Minibinder design against a bacterial glutaredoxin-like protein

The target is a bacterial glutaredoxin-like protein, or possibly one domain of it.

Target sequence: MKERNIVLFALSTCPACKKTRDLLDKNKIEYVLVELDLVDRDSRDKLLGEVRRFNPRETFPTLVVNKGEKVIVGYDYEASMSVFGATTDTGK

Starting 75-residue minibinder: GKKRAYILVLDKDGELKILAKVNSLKKLKELKKKLKKMIKEGKKDKEFFLVYNEKKYSKEERKVIKEIKKLIKKN

Structure prediction before any mutation:
Amino acid sequence: MKERNIVLFALSTCPACKKTRDLLDKNKIEYVLVELDLVDRDSRDKLLGEVRRFNPRETFPTLVVNKGEKVIVGYDYEASMSVFGATTDTGK
Amino acid sequence: GKKRAYILVLDKDGELKILAKVNSLKKLKELKKKLKKMIKEGKKDKEFFLVYNEKKYSKEERKVIKEIKKLIKKN
Repeated sequence: MKERNIVLFALSTCPACKKTRDLLDKNKIEYVLVELDLVDRDSRDKLLGEVRRFNPRETFPTLVVNKGEKVIVGYDYEASMSVFGATTDTGK
Repeated sequence: GKKRAYILVLDKDGELKILAKVNSLKKLKELKKKLKKMIKEGKKDKEFFLVYNEKKYSKEERKVIKEIKKLIKKN
């Protein structure tokens, strides 16, 4: 089984972000949640720099797998499941 | 939703991690102590960010959160 680092850049009020969080939670995927609207302005500016490294448009959600091996922008069920399905968790 | 407060740590290699998630006054006070120790002992190669939603936090909890914010800004 391959260890993964998954970071979700999100806004707490964003519907697409909620859909992505719900998908990850339903599939019991461990991830680092980064809610840009729940930090102070100086922190937000710094963290937006991290978003730009992977998504120059700075849109949310931005899901980053293994420091950029895969980057999924927006809610994308099939792209997300293709990454998580590769871990062979077959909860049929 | 539910109370949500956590600290993110960004290291020099660009990796983000969750240091701790807390949902009670006791755990907030413990987090403050842990953070204070890490800042005092740590080299300046890590950055900390406090993420929290203000919903359903008591006045006492918000006071501890404010103290945590001050610790982070000093770093």

All structures and binding effects described here are computed rather than measured.

The first mutant is Phe49→Asp, in the binder's third strand, where the phenylalanine lies against Ser43, Lys46 and Leu47 of a target helix. Due to this swap, the predicted interaction is severely undermined, and the starting design stays. No reliable bound arrangement emerges. A small, charged side chain is probably a poor substitute for a ring covering nonpolar surface.

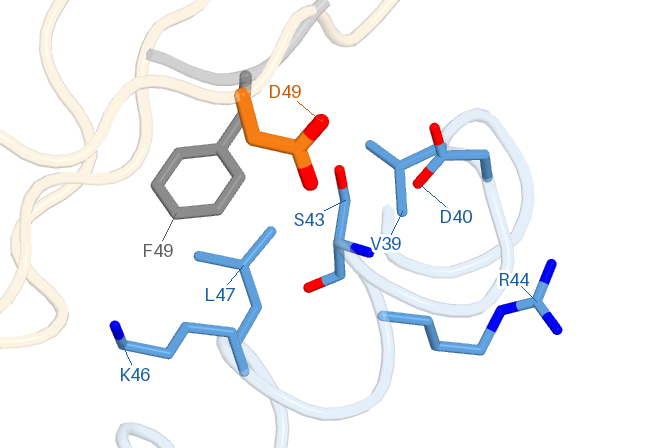
Phe49→Asp laid onto the earlier design's pose, with the old side chain gray, the new one orange, and target residues including Ser43, Lys46 and Leu47 blue. Throughout, dashed lines are the polar contacts of just the one model drawn; only those that persist from model to model count as bonds in the text.

Asn53→Asp alters a binder loop residue that touches target Leu38. Compared with the starting design, it produces looser predicted binding. Asp53 still touches Leu38, so the cost may come from placing a charge beside a hydrophobic side chain.

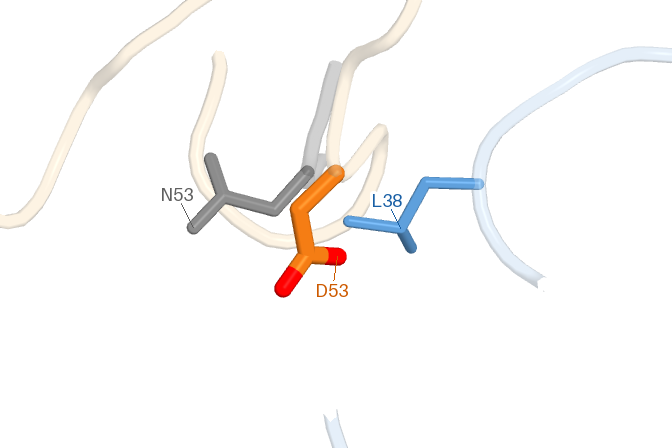
Asn53→Asp beside target Leu38.

The binder is changed by Val51→Ile, at a third-strand position resting on target Leu38 and Val39. What follows for predicted binding is impairment. Isoleucine meets the same residues, so the contacts leave the loss unexplained, though its extra bulk may fit less well.

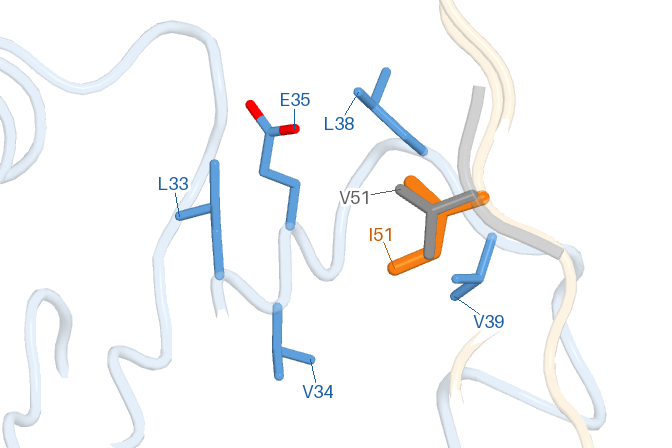
Val51→Ile with target Glu35, Leu38 and Val39.

Arg4→Ile replaces a binder loop residue that forms a salt bridge with target Glu35 but sits near the like charge of target Arg21. Due to the swap, the modelled interaction is weakened. Ile4 makes no lasting contact, and binder Tyr6 loses a hydrogen bond to Glu35. Binder Leu50 gains a backbone hydrogen bond to target Asp40, and binder Lys69 a salt bridge to it, but these apparently do not make up for the losses at Glu35.

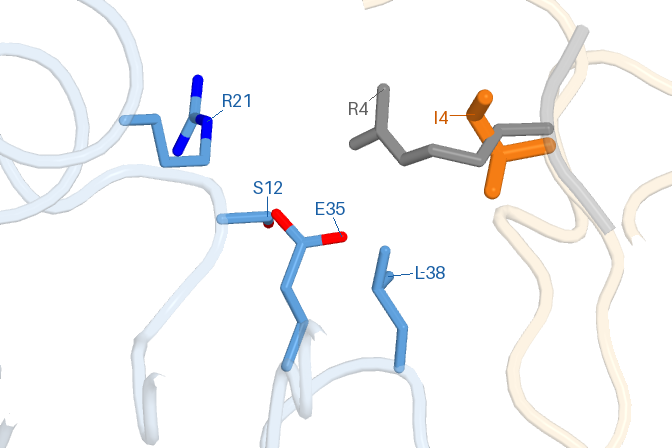
Arg4→Ile with target Arg21, Glu35 and Leu38.

Asn53→Trp puts a large ring at the binder loop position touching target Leu38. Compared with the starting design, it produces much looser predicted binding. The mutant cannot be placed on the target with any certainty, which suggests that this spot does not accommodate so much bulk.

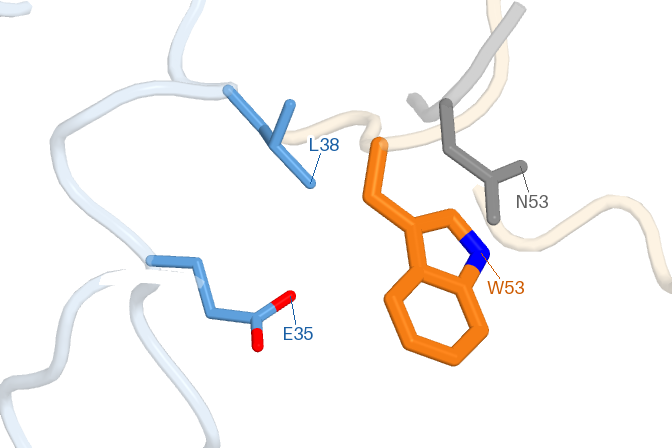
Asn53→Trp with target Glu35 and Leu38.

The binder is changed by Ile18→Thr, in the second strand, where isoleucine rests on target Val32. What follows is an enhancement of predicted binding, and this mutant becomes the best design so far. Thr18 only grazes target Val32 and Leu33. A smaller, more polar residue that still suits a strand may let its neighbours settle better against the target.

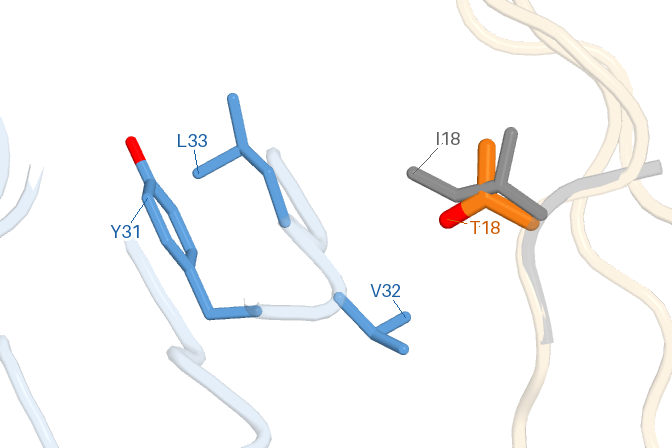
Ile18→Thr with target Tyr31, Val32 and Leu33.

With Thr18 in place, Leu16→Trp enlarges a second-strand binder residue that contacts target Val7 and Phe9. Due to this swap, the predicted interaction is undermined, and leucine stays. Trp16 keeps those contacts and also reaches target Val32, Val34, Leu47 and Glu50. Touching more of the target evidently need not mean fitting it better.

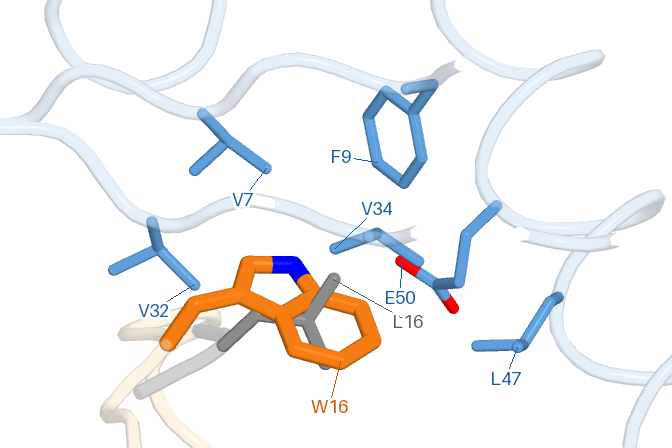
Leu16→Trp with target Val7, Phe9, Val32, Val34, Leu47 and Glu50.

Tyr6→Leu is in the binder's first strand, where tyrosine lies against target Leu33 and hydrogen-bonds to the backbone of Leu33 and Glu35 and to the Glu35 side chain. Compared with the best design so far, it produces far looser computed binding. Leu6 merely brushes Leu33. Binder Leu16 gains contact with target Val32, and binder Arg4 is no longer near target Arg21, but the missing hydrogen bonds probably matter more, since leucine's side chain cannot make them.

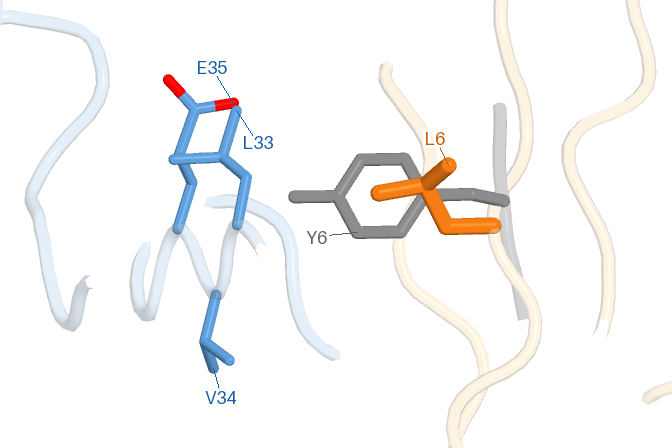
Tyr6→Leu with target Leu33, Val34 and Glu35.

The binder is changed by Arg4→Tyr, replacing the arginine that pairs with target Glu35 close to target Arg21. Predicted binding is enhanced, and the swap is carried forward with Thr18. Tyr4 hydrogen-bonds to Glu35 and lies against both Glu35 and target Leu38. Like isoleucine, it removes this position's positive charge, but it also keeps hold of Glu35, which likely explains the difference. The gain comes even though binder Lys21 now sits near the like charge of target Arg21.

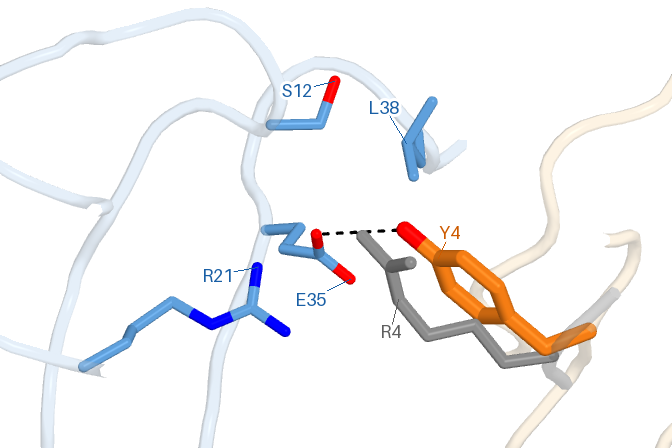
Arg4→Tyr with target Arg21, Glu35 and Leu38.

Ile68→Met lies in the binder's second helix, where isoleucine has no stable contact with the target. Due to this swap, the predicted interaction is reinforced, and Met68 joins Tyr4 and Thr18 in the best design so far. Methionine makes no stable contact either, and binder Tyr6 stops packing against target Leu33. The contacts do not explain the gain, which might arise within the binder's own fold.

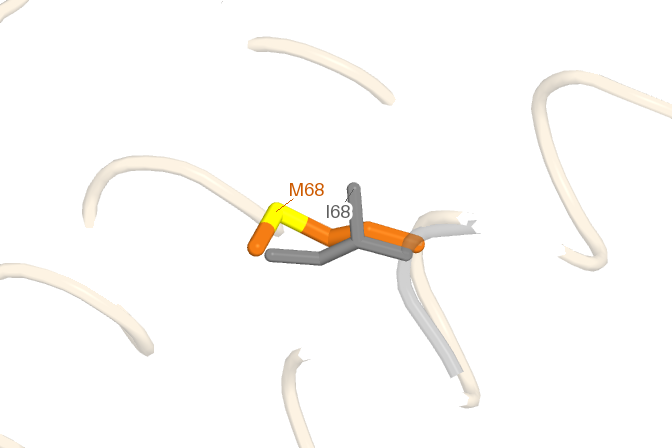
Ile68→Met, with no target residue close enough to draw.

Lys74→Glu reverses a charge in the same binder helix, at a position that does not engage the target. Compared with the best design so far, it produces roughly equivalent predicted binding and is not kept. Glu74 also stays clear of the target, probably why the charge matters little, while binder Tyr6 regains its packing against target Leu33.

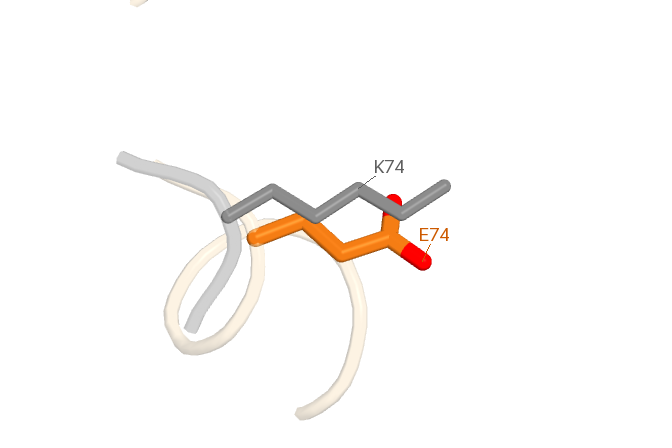
Lys74→Glu, with no target residue near enough to show.

The binder is changed by Leu8→Val, shortening a first-strand residue that sits on target Val34. What follows for modelled binding is impairment. Val8 still touches Val34, but binder Glu15 loses its contact with target Asn5. The shorter side chain may fill the space over Val34 less snugly.

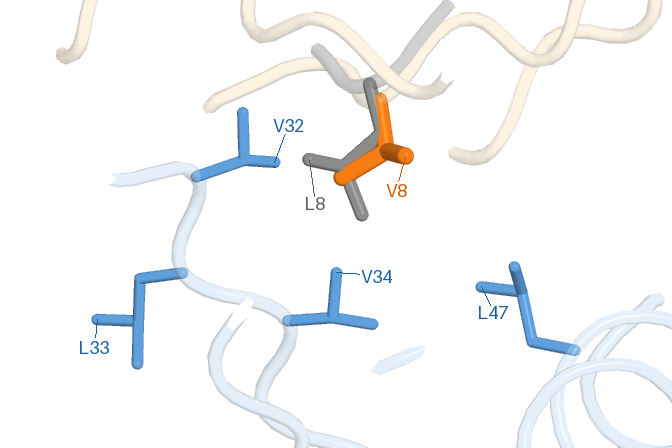
Leu8→Val with target Val32, Leu33, Val34 and Leu47.

Leu16→Trp is now made in the binder carrying Tyr4 and Met68, where leucine still contacts target Val7 and Phe9. With this swap, the predicted interaction is essentially undisturbed, and leucine is retained. Trp16 again adds target Val32, Val34, Leu47 and Glu50, while binder Glu15 trades packing against target Asn5 for a hydrogen bond to it. The effect of tryptophan seems to depend on the rest of the binder, but in neither setting does its wider reach help.

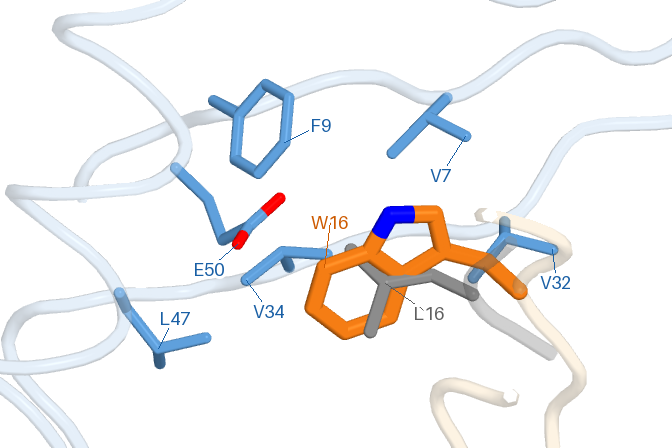
Leu16→Trp among target Val7, Phe9, Val32, Val34, Leu47 and Glu50.

Lys69→Leu replaces a residue in the binder's second helix that has no persistent target contact. Compared with the best design so far, it produces looser predicted binding. Leu69 just grazes target Asp40, binder Tyr6 loses its hydrogen bond to the backbone of target Glu35, and binder Asn53 leaves target Leu38. Lysine may be a better neighbour for the acidic Asp40, with which it pairs in some other mutants.

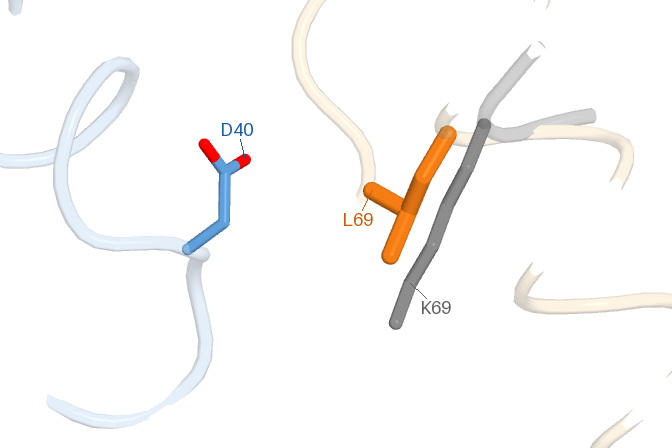
Lys69→Leu near target Asp40.

The binder is changed by Val51→Pro, at the strand position over target Leu38 and Val39. A large impairment of predicted binding follows. Pro51 keeps both contacts, and binder Lys73 gains a salt bridge with target Asp40. However, binder Tyr6 loses its hydrogen bond to the backbone of target Leu33, and binder Glu15 and Leu16 lose target Asn5 and Val7, respectively. Proline lacks a backbone NH and probably distorts the strand, with effects that spread across the sheet.

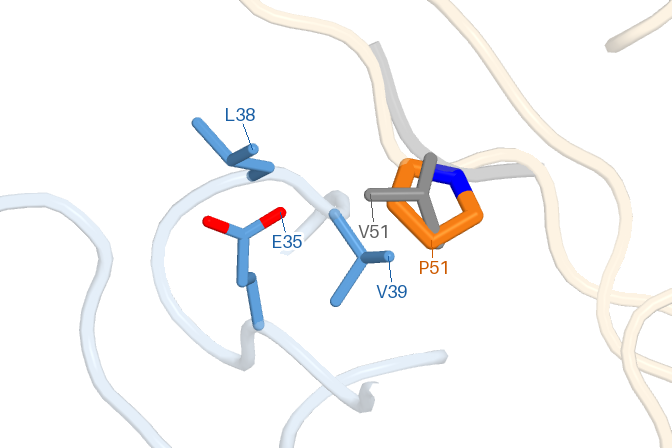
Val51→Pro with target Glu35, Leu38 and Val39.

Asn53→Tyr brings an aromatic ring to the binder loop residue that rests on target Leu38. Due to this swap, the computed interaction is greatly undermined. Tyr53 still contacts Leu38, while target Asp40 gains a backbone hydrogen bond with binder Leu50, plus packing and a salt bridge with binder Lys69. These contacts do not account for the drop, but together with the tryptophan result it suggests that large rings fit poorly here.

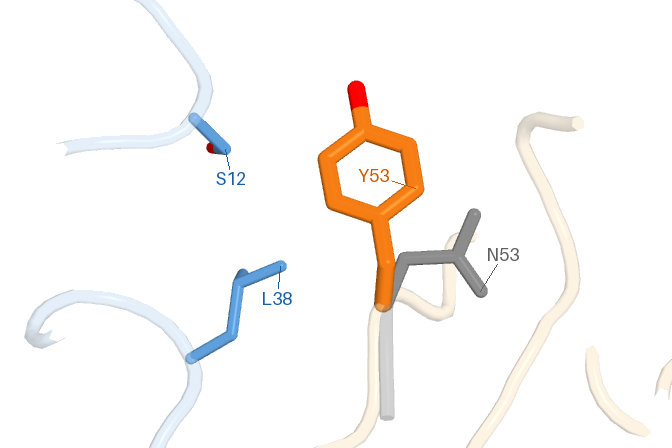
Asn53→Tyr with target Ser12 and Leu38.

Phe49→Ile removes the binder ring that covers target Ser43, Lys46 and Leu47. Compared with the best design so far, it produces much looser predicted binding. Ile49 touches target Val39, Ser43 and Leu47 but misses Lys46. Binder Leu16 exchanges target Val7 for Leu47, and binder Leu10 and Glu15 lose target Glu50 and Asn5, respectively. As aspartate also fares badly, the position seems to need the ring's broad, flat shape as well as its hydrophobicity.

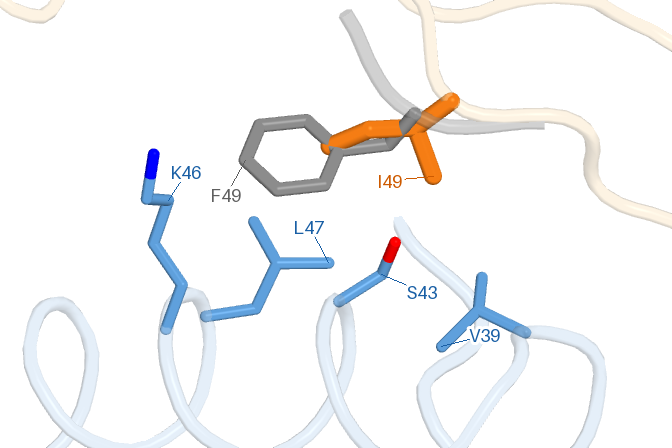
Phe49→Ile with target Val39, Ser43, Lys46 and Leu47.

The best design overall is Arg4→Tyr/Ile18→Thr/Ile68→Met. It is predicted to bind far better than the starting design, and its interface is modelled with confidence.

Final sequence: GKKYAYILVLDKDGELKTLAKVNSLKKLKELKKKLKKMIKEGKKDKEFFLVYNEKKYSKEERKVIKEMKKLIKKN

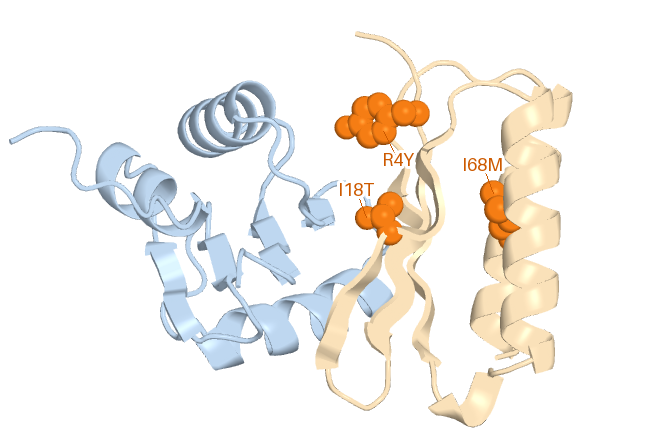
The whole final complex, with the target pale blue, the binder pale orange, and the side chains changed by Arg4→Tyr/Ile18→Thr/Ile68→Met as orange spheres.

The predictions favor a binder whose strands present well-fitted nonpolar side chains to the target, with hydrogen bonds around target Glu35. They favor an aromatic Phe49 against target Ser43, Lys46 and Leu47, a compact Val51 on target Leu38 and Val39, Leu8 on target Val34, and Leu16 on target Val7 and Phe9. Binder Tyr6 bonds to the backbone of target Leu33 and Glu35, and both it and the uncharged Tyr4 bond to the Glu35 side chain. Small, neutral, polar residues are preferred at binder positions 18 and 53, and methionine at 68 helps for reasons the contacts do not show.

The final model also has a salt bridge from binder Glu47 to target Lys46, a backbone hydrogen bond from binder Tyr52 to target Leu38, binder Leu10 against target Glu50, and binder Asp13 and Glu15 at target Lys67, though no mutant tests these positions.

In the binder, the predictions argue most strongly against losing the ring at 49 or the tyrosine at 6, putting proline at 51, and placing large aromatics at 53. They also disfavor aspartate at 53, isoleucine at 4 or 51, valine at 8 and leucine at 69, and they give no reward for the extra bulk of tryptophan at 16.